Interviewer: The target is murein DD-endopeptidase MepS/murein LD-carboxypeptidase: MKPRLSHALLFVPFLLLAGCSSSSKPHKTAAQSSHSTIDGGSDDLIPVIAALHDQMHSWEGTPYEWGGTEQSGVDCSGFVWRTLKDRFNLPMERITTRELLHMGERVSPRQLRPGDLVFFRIKGGMHVGFYDTDRNFLHASTSQGVMRSSLDNPYWQSVFYQARRLPKEYNAQITMNNDNLHLAKNR

The starting nanobody, numbered sequentially along the chain, is: QVQLQESGGGLVQAGGSLRLSCAASGRLFFIYSLGWYRQAPGKERELVATISLGRITKYADSVRGRFTIARDNAKNTVYLQMNSLNPEDTAVYYCNARLKGYGESQPKDYWGQGTQVTVSS

Predicted structure:
């Protein structure tokens, strides 16, 4: 169930507490985990959107944990790294928000698209998430764990720092968890 | 898999400069940590410089201030600019690309064939 957010009265409390330190310190059979692999590196963003939605479905509500990379606890750069590793099949080392900030090319906030990284300068350091659709982004909030938030929220607008687009081949192979769809008759 | 090919080595006078290039073939160059190592005759291979996928650089003390590592992800190339060369810099220089392991995966290193740098006195 989707529990939180969405009410006007909720503007204030939880989103303002979201934060992440910029550095140091959060569905089976193997065949069932065999995912559809889709050739990327094109302008087709549907696979990217689907991968982000699958990741969100799996990780939503995961509590924040400094330095974490697991569904028992994850931090902001850990969530981004796991998404890149597990859904975009990038076998990259665990990296920090600071390092992510230097990857790819800078993108105008007016030209954001699904899969872009969005960075925020919050109390305690730099915070990172994935741009999704409809001016929403996916991230591990320090106060609420893994969640979707809005770039139209005044707080997130006030702390927005920069956006980056990963090099074109970043989505060369996208894993969607359609094994559950395959076995559960949903593609 | 990435394949690496060095170029730019040669003979140079002490005090001179050289720029080594390492062209990579294969996909996902931008996720590798890249480096230059060198091996003089009778010595162990030693680190010269590295540059992470986040562009964090590290240098051996013996080359700090004289050498500069840079990466160009659009050209799949890593460079080593070597200035103020001295005879002790004479070695075979090797390009390296590294994927760090996670969980049960072992780190993977890919190496070029090497290029000779000879600094005459």
């Amino acid at each position: 169930m989707k529990p939180r957010l969405s009410h006007a009265l909720l503007f204030v409390p939880f989103l303002l507490l979201a934060g992440c330190s910029s550095s140091s310190k959060p569905h089976k059979t193997a065949a069932q985990s065999s995912h559809s692999t889709i050739d990327g590196g094109s302008d087709d963003l549907i696979p990217v959107i689907a991968a982000l939605h699958d990741q969100m479905h799996s990780w939503e509500g995961t509590p924040y944990e400094w330095g974490g990379t697991e569904q028992s606890g994850v931090d902001c750069s850990g969530f981004v790294w796991r998404t890149l590793k597990d859904r975009f099949n990038l076998p990259m080392e665990r990296i920090t928000t600071r390092e992510l900030l230097h990857m790819g090319e800078r993108v105008s906030p007016r030209q954001l698209r699904p899969g872009d990284l969005v960075f925020f300068r919050i109390k305690g350091g730099m915070h990172v998430g994935f741009y999704d659709t409809d001016r929403n982004f996916l991230h591990a909030s320090t106060s609420q764990g893994v969640m979707r938030s809005s770039l139209d929220n005044p707080y997130w607008q006030s702390v927005f720092y920069q956006a980056r687009r990963l090099p074109k081949e970043y989505n060369a192979q996208i894993t969607m968890n359609n094994d559950n769809l395959h076995l559960a008759k949903n593609r | 898999q990435v394949q690496l090919q060095e170029s730019g080595g040669g003979l140079v006078q002490a005090g001179g400069s050289l720029r080594l290039s390492c062209a990579a073939s294969g996909r996902l160059f931008f996720i590798y940590s890249l480096g230059w190592y060198r091996q003089a005759p009778g010595k162990e291979r030693e680190l010269v410089a590295t540059i992470s996928l986040g562009r964090i650089t590290k240098y051996a003390d013996s080359v700090r201030g004289r050498f500069t590592i840079a990466r160009d992800n659009a050209k799949n190339t890593v460079y080593l600019q070597m200035n103020s060369l001295n005879p002790e810099d004479t070695a075979v220089y090797y390009c390296n690309a590294r994927l760090k392991g996670y969980g049960e995966s072992q780190p993977k290193d890919y190496w070029g064939q090497g290029t000779q740098v000879t600094v005459s006195s």

Designer: Every structure and effect on binding here is a computational prediction, not a measurement.

Interviewer: What are the nanobody swaps leucine 28 to phenylalanine in CDR1 and isoleucine 56 to phenylalanine in CDR2 likely to do to binding?

Designer: Likely diminish it. Neither this candidate nor the start docks convincingly, so contacts can't explain why.

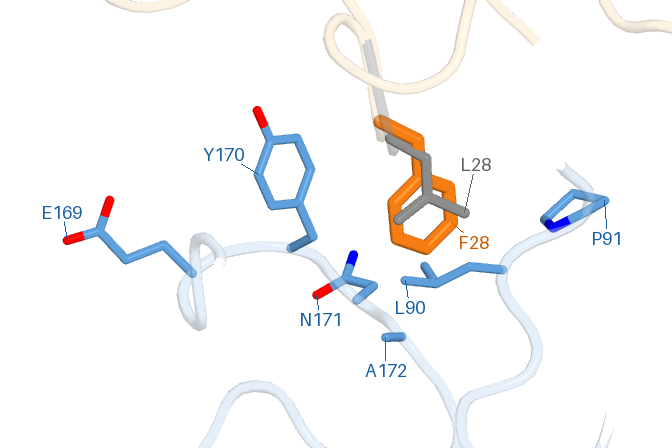
Leucine 28 to phenylalanine near target Leu90 and Glu169, with the old side chain gray, the new orange and target residues blue. Only one of the repeated predictions is pictured each time, with dashes for its possible hydrogen bonds; the description keeps to bonds found in a majority of the models.

Interviewer: What consequence does leucine 28 to phenylalanine have alongside glycine 101 to isoleucine in CDR3?

Designer: Predicted binding becomes far stronger, making this the parent sequence. A defined pose appears, with Phe28 against the target's Leu90 and Glu169, and Ile101 grazing its Pro91 and Glu93. Replacing flexible glycine may steady CDR3, though neither swap is isolated.

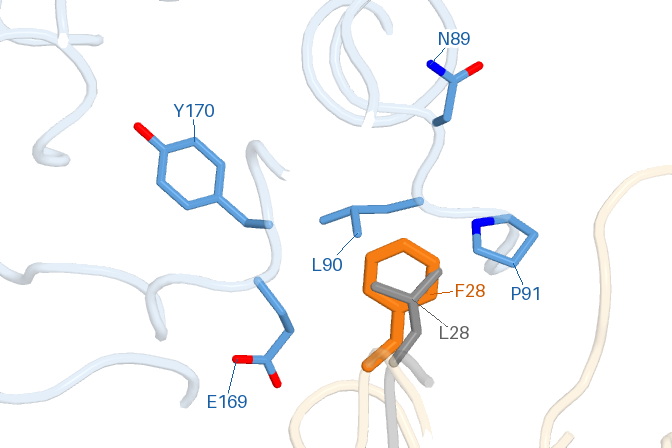
Leucine 28 to phenylalanine near target Leu90, Pro91 and Glu169.

Interviewer: Do leucine 53 to proline and isoleucine 56 to phenylalanine, both in CDR2, leave affinity intact?

Designer: Predicted affinity actually increases, and both carry forward. Pro53 rests on the target's Met103, as leucine did. Phe56 lies against its helical Arg98 and Glu99, where isoleucine had no lasting contact. The binder's Arg55 stops packing against target His102, but Ser52 and the Gly54 backbone gain hydrogen bonds to Glu99. Together, the swaps may seat the loop better.

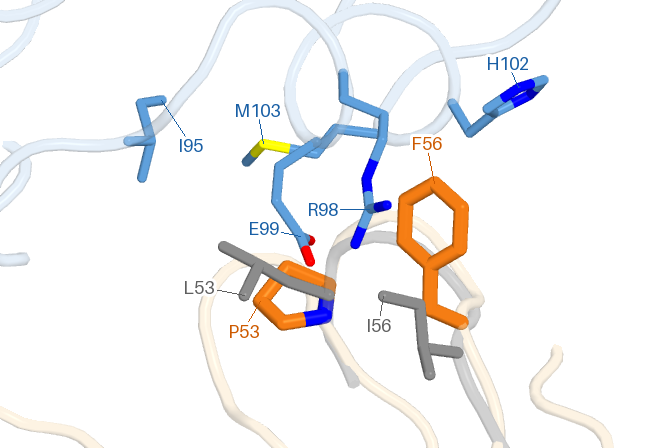
Leucine 53 to proline and isoleucine 56 to phenylalanine near target Arg98, Glu99 and Met103.

Interviewer: Should a candidate with phenylalanine 30 and isoleucine 31 both changed to tryptophan bind worse than the parent sequence?

Designer: Yes, far worse, by prediction. Phe30 nestles among the target's Leu90, Met103, Pro167, Glu169 and Tyr170; tryptophan keeps only Met103 and Pro167. Trp31 leaves target Pro91 and reaches Leu84, Ile95, Met103 and Tyr170, while the binder's Arg55 loses its salt bridge to Glu105. The larger rings may crowd this greasy patch.

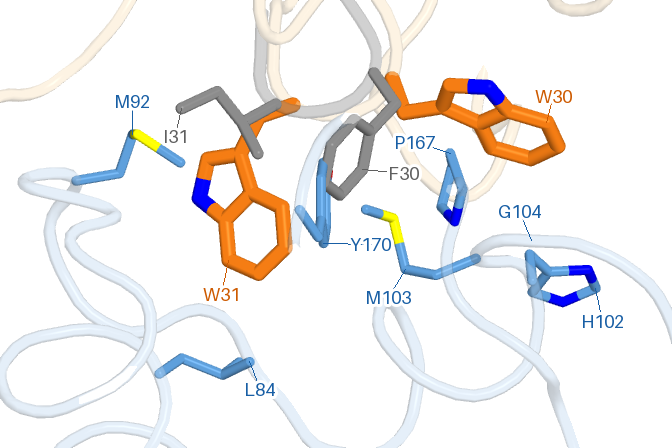
Phenylalanine 30 and isoleucine 31 to tryptophan near target Met92, Met103 and Tyr170.

Interviewer: Identify the impact of phenylalanine 28 to tryptophan with phenylalanine 30 to isoleucine.

Designer: Computed binding strength falls sharply, and the pose becomes uncertain. Both original rings touch the target's Leu90 and Glu169, so reshaping them together may spoil CDR1's fit.

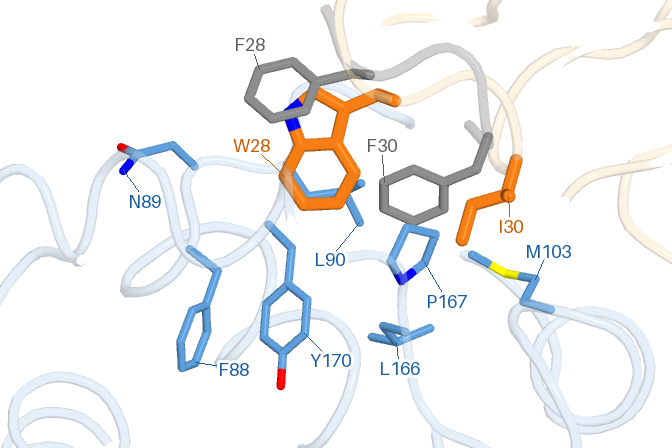
Phenylalanine 28 to tryptophan and phenylalanine 30 to isoleucine near target Leu90, Met103 and Tyr170.

Interviewer: Does phenylalanine 28 to leucine disrupt association?

Designer: No, association is predicted to improve, and this becomes the parent sequence. Leucine gives up the target's Pro91 but still meets Leu90 and Glu169, keeping the backbone hydrogen bond to the latter. Perhaps the smaller side chain fits more easily. Since this restores the starting residue, Ile101 probably drove the earlier gain.

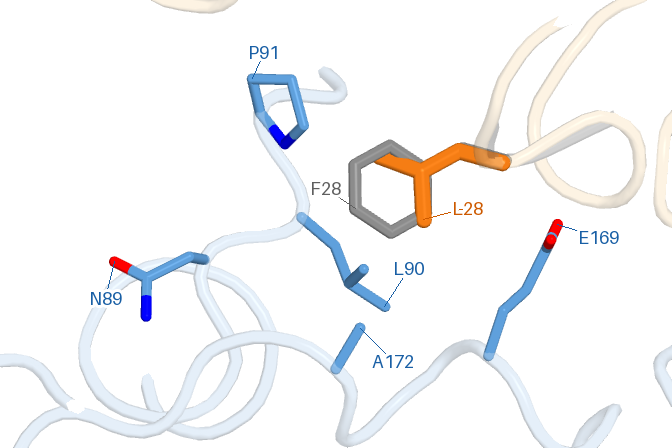
Phenylalanine 28 to leucine near target Leu90, Pro91 and Glu169.

Interviewer: What are phenylalanine 29 to tyrosine and, in CDR3, glutamate 104 to asparagine likely to do?

Designer: Likely diminish binding greatly, leaving no reliable pose. Phe29 bonds to the target's Glu169 through its backbone, and the binder's Glu104 has no persistent contact, so the contacts don't explain this.

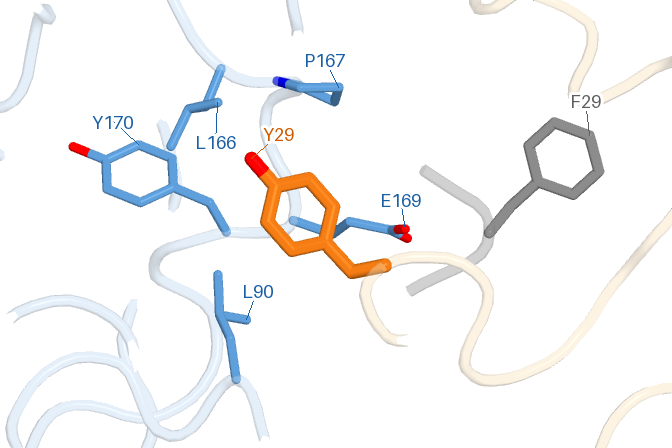
Phenylalanine 29 to tyrosine, laid onto the parent sequence's pose, near target Pro167 and Glu169.

Interviewer: What follows from isoleucine 101 to phenylalanine with tyrosine 102 to arginine?

Designer: Modelled binding becomes much weaker. Phe101 settles on the target's Pro91. Arg102 keeps tyrosine's contacts with Trp81 and Lys85 and adds others, but brings positive charge near that lysine, which may repel it. Backbone hydrogen bonds also vanish, from binder residues 28 and 29 to Glu169 and from Lys100 to Glu93.

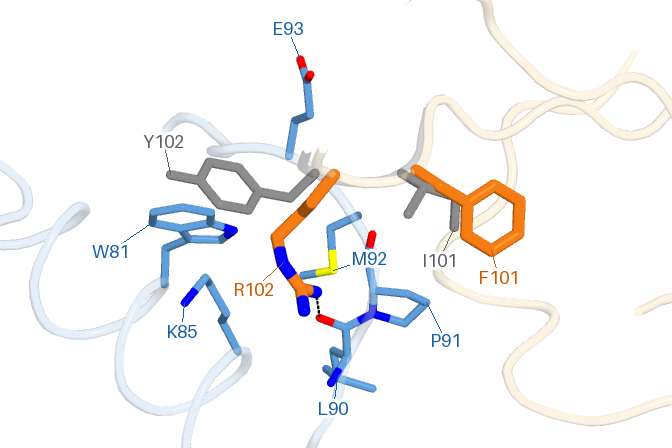
Isoleucine 101 to phenylalanine and tyrosine 102 to arginine near target Trp81, Lys85 and Pro91.

Interviewer: Do isoleucine 31 to leucine and glycine 54 to aspartate leave affinity intact?

Designer: No, predicted affinity drops steeply, with no settled pose. Ile31 sits on the target's Pro91 and Met92, and Gly54's backbone bonds to its Glu99. Aspartate could repel that glutamate, though leucine's different branching may also matter.

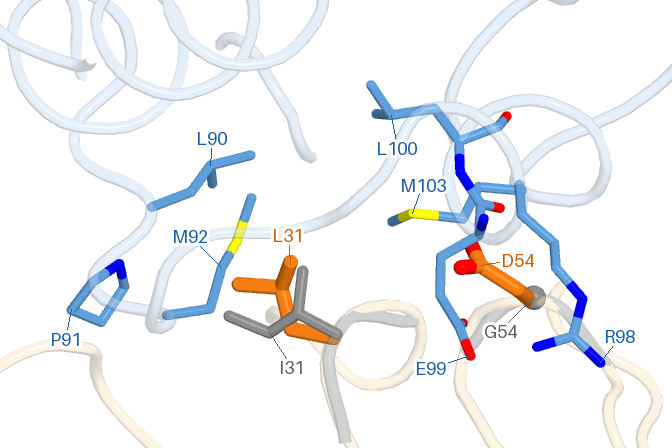
Isoleucine 31 to leucine and glycine 54 to aspartate, laid onto the parent sequence's pose, near target Pro91, Met92 and Glu99.

Interviewer: Should leucine 28 to glutamate with phenylalanine 56 to tyrosine bind worse?

Designer: Yes, it is expected to bind far worse. Tyr56 adds a hydrogen bond to the target's Arg98 backbone and touches His102. Glu28 still meets Leu90, but residues 28 and 29 both lose their backbone bonds to target Glu169, possibly through repulsion between the acids.

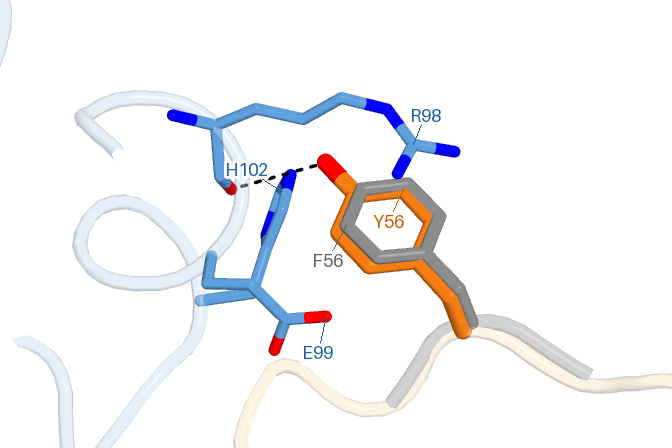
Phenylalanine 56 to tyrosine near target Arg98, Glu99 and His102.

Interviewer: Identify the impact of phenylalanine 29 to isoleucine with phenylalanine 30 to serine.

Designer: Predicted binding strength decreases. Ile29 only brushes the target's Glu169. Ser30 hydrogen-bonds to that residue and still touches Pro167, but abandons Leu90, Met103 and Tyr170; the binder's Pro53 also leaves Met103. The new polar bonds apparently can't replace the hydrophobic packing.

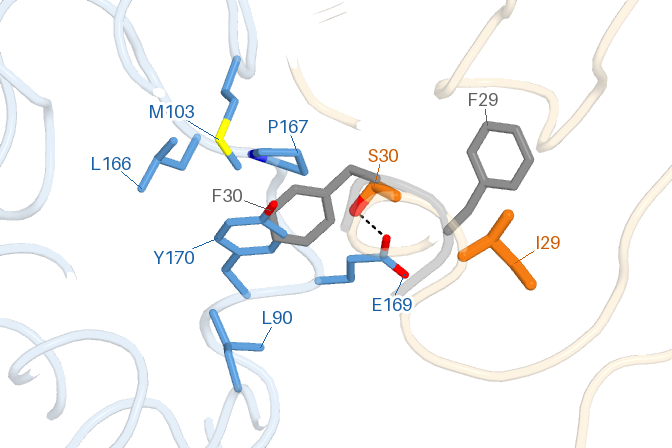
Phenylalanine 29 to isoleucine and phenylalanine 30 to serine near target Leu90, Pro167 and Glu169.

Interviewer: Do serine 52 to tyrosine and phenylalanine 56 to arginine disrupt association?

Designer: Yes, the model weakens it. Neither new residue holds onto the target, and the hydrogen bonds from Ser52 and Gly54 to its Glu99 disappear. Tyrosine may be too bulky, and arginine may suit the neighbouring target Arg98 poorly.

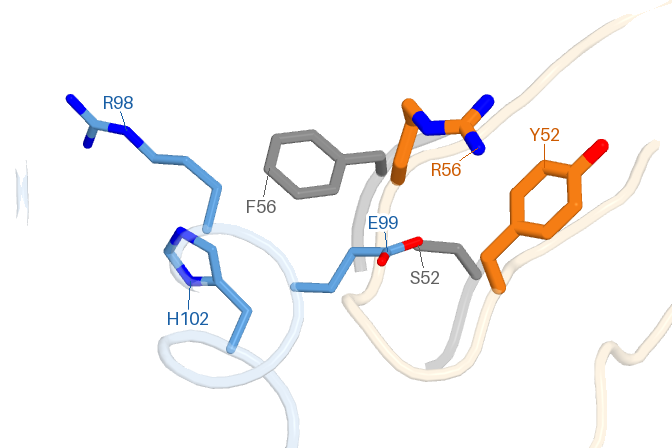
Serine 52 to tyrosine and phenylalanine 56 to arginine near target Arg98 and Glu99.

Interviewer: What are phenylalanine 29 to asparagine and isoleucine 101 to phenylalanine likely to do?

Designer: Likely diminish binding severely, with no dependable pose. The original residues offer only a backbone bond to the target's Glu169 and a light touch on Pro91 and Glu93, so their side chains may matter more for loop shape.

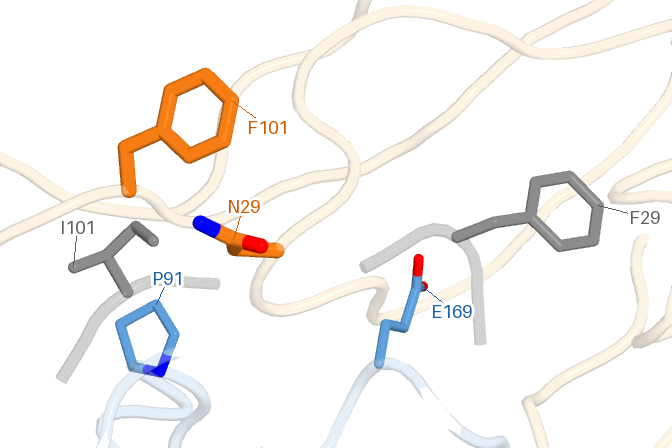
Phenylalanine 29 to asparagine and isoleucine 101 to phenylalanine, laid onto the parent sequence's pose, near target Pro91 and Glu169.

Interviewer: What consequence do leucine 28 to threonine and isoleucine 101 to alanine have?

Designer: Computed binding becomes weaker. Thr28 keeps the target's Leu90, and Ala101 skims the same residues as isoleucine. However, CDR1's backbone bonds to target Glu169 and Lys100's to Glu93 are lost, suggesting that smaller side chains support the loops less well.

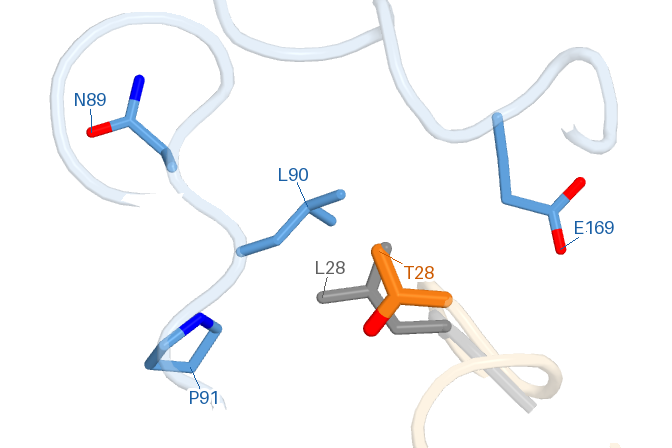
Leucine 28 to threonine near target Leu90 and Glu169.

Interviewer: Do glycine 54 to phenylalanine and lysine 100 to alanine leave affinity intact?

Designer: No, predicted affinity plunges and the placement becomes unclear. A ring may not fit where Gly54 approaches the target's Glu99, and alanine removes most of the side chain that Lys100 lays against its Glu93.

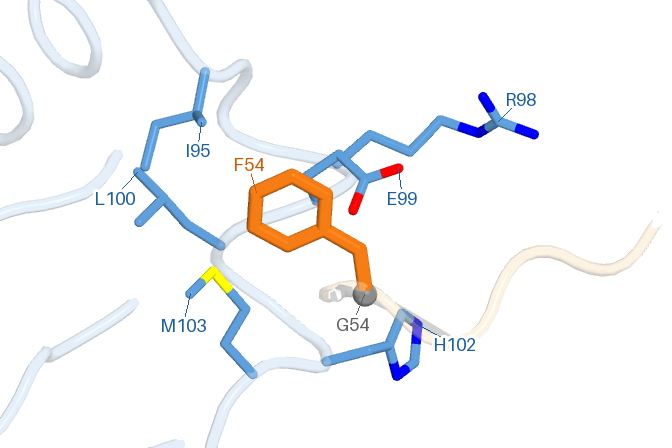
Glycine 54 to phenylalanine, laid onto the parent sequence's pose, near target Glu99 and Met103.

Interviewer: Should phenylalanine 29 to arginine with proline 53 to tryptophan bind worse?

Designer: Yes, much worse in the model, without a trustworthy pose. Tryptophan may be too large for Pro53's place against the target's Met103, and arginine could disturb CDR1 near Glu169. Their effects can't be separated.

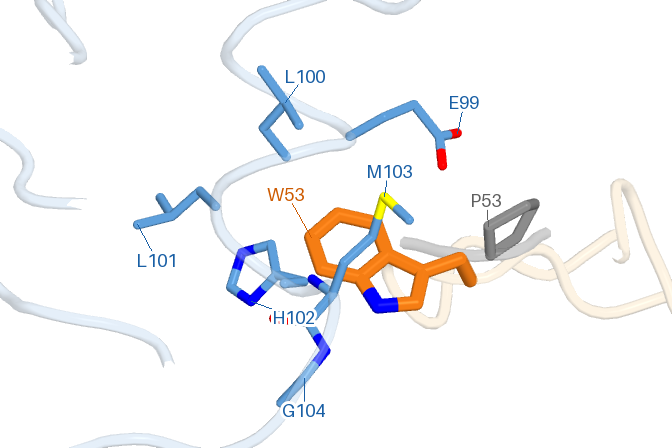
Proline 53 to tryptophan, laid onto the parent sequence's pose, near target His102 and Met103.

Interviewer: Which candidate is best overall?

Designer: The one carrying leucine 53 to proline, isoleucine 56 to phenylalanine and glycine 101 to isoleucine. It has a confident interface and is predicted to bind far better than the start: QVQLQESGGGLVQAGGSLRLSCAASGRLFFIYSLGWYRQAPGKERELVATISPGRFTKYADSVRGRFTIARDNAKNTVYLQMNSLNPEDTAVYYCNARLKIYGESQPKDYWGQGTQVTVSS

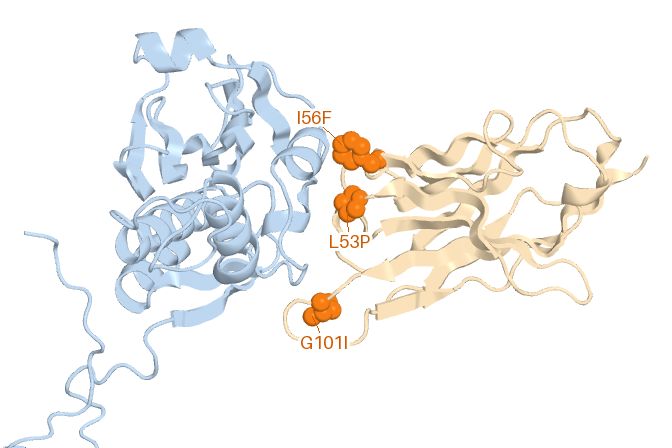
The final complex, with the target pale blue, the binder pale orange and side chains that differ from the start as orange spheres.

Interviewer: What does this target want from a binder?

Designer: In CDR1, the predictions favor Phe30 in the hydrophobic patch around the target's Leu90, Met103, Pro167 and Tyr170, with Ile31 on Pro91 and Met92. They prefer leucine to phenylalanine at 28, and keep Phe29, with both backbones bonded to target Glu169.

In CDR2, they favor small Ser52 and Gly54 bonding to the target's Glu99, compact Pro53 on Met103, Arg55 paired with Glu105, and Phe56 against Arg98 and Glu99.

In CDR3, they favor Leu99 on the target's Met92, isoleucine at 101, and Lys100 and Tyr102 pairing backbone to backbone with Glu93 and Pro91, the tyrosine resting on Trp81 and Lys85.

They lean against extra bulk at binder positions 30, 31 and 52 to 54, acids near target Glu99 or Glu169, and positive charge beside Lys85 or Arg98. Those cautions come from paired swaps, so each is an inference.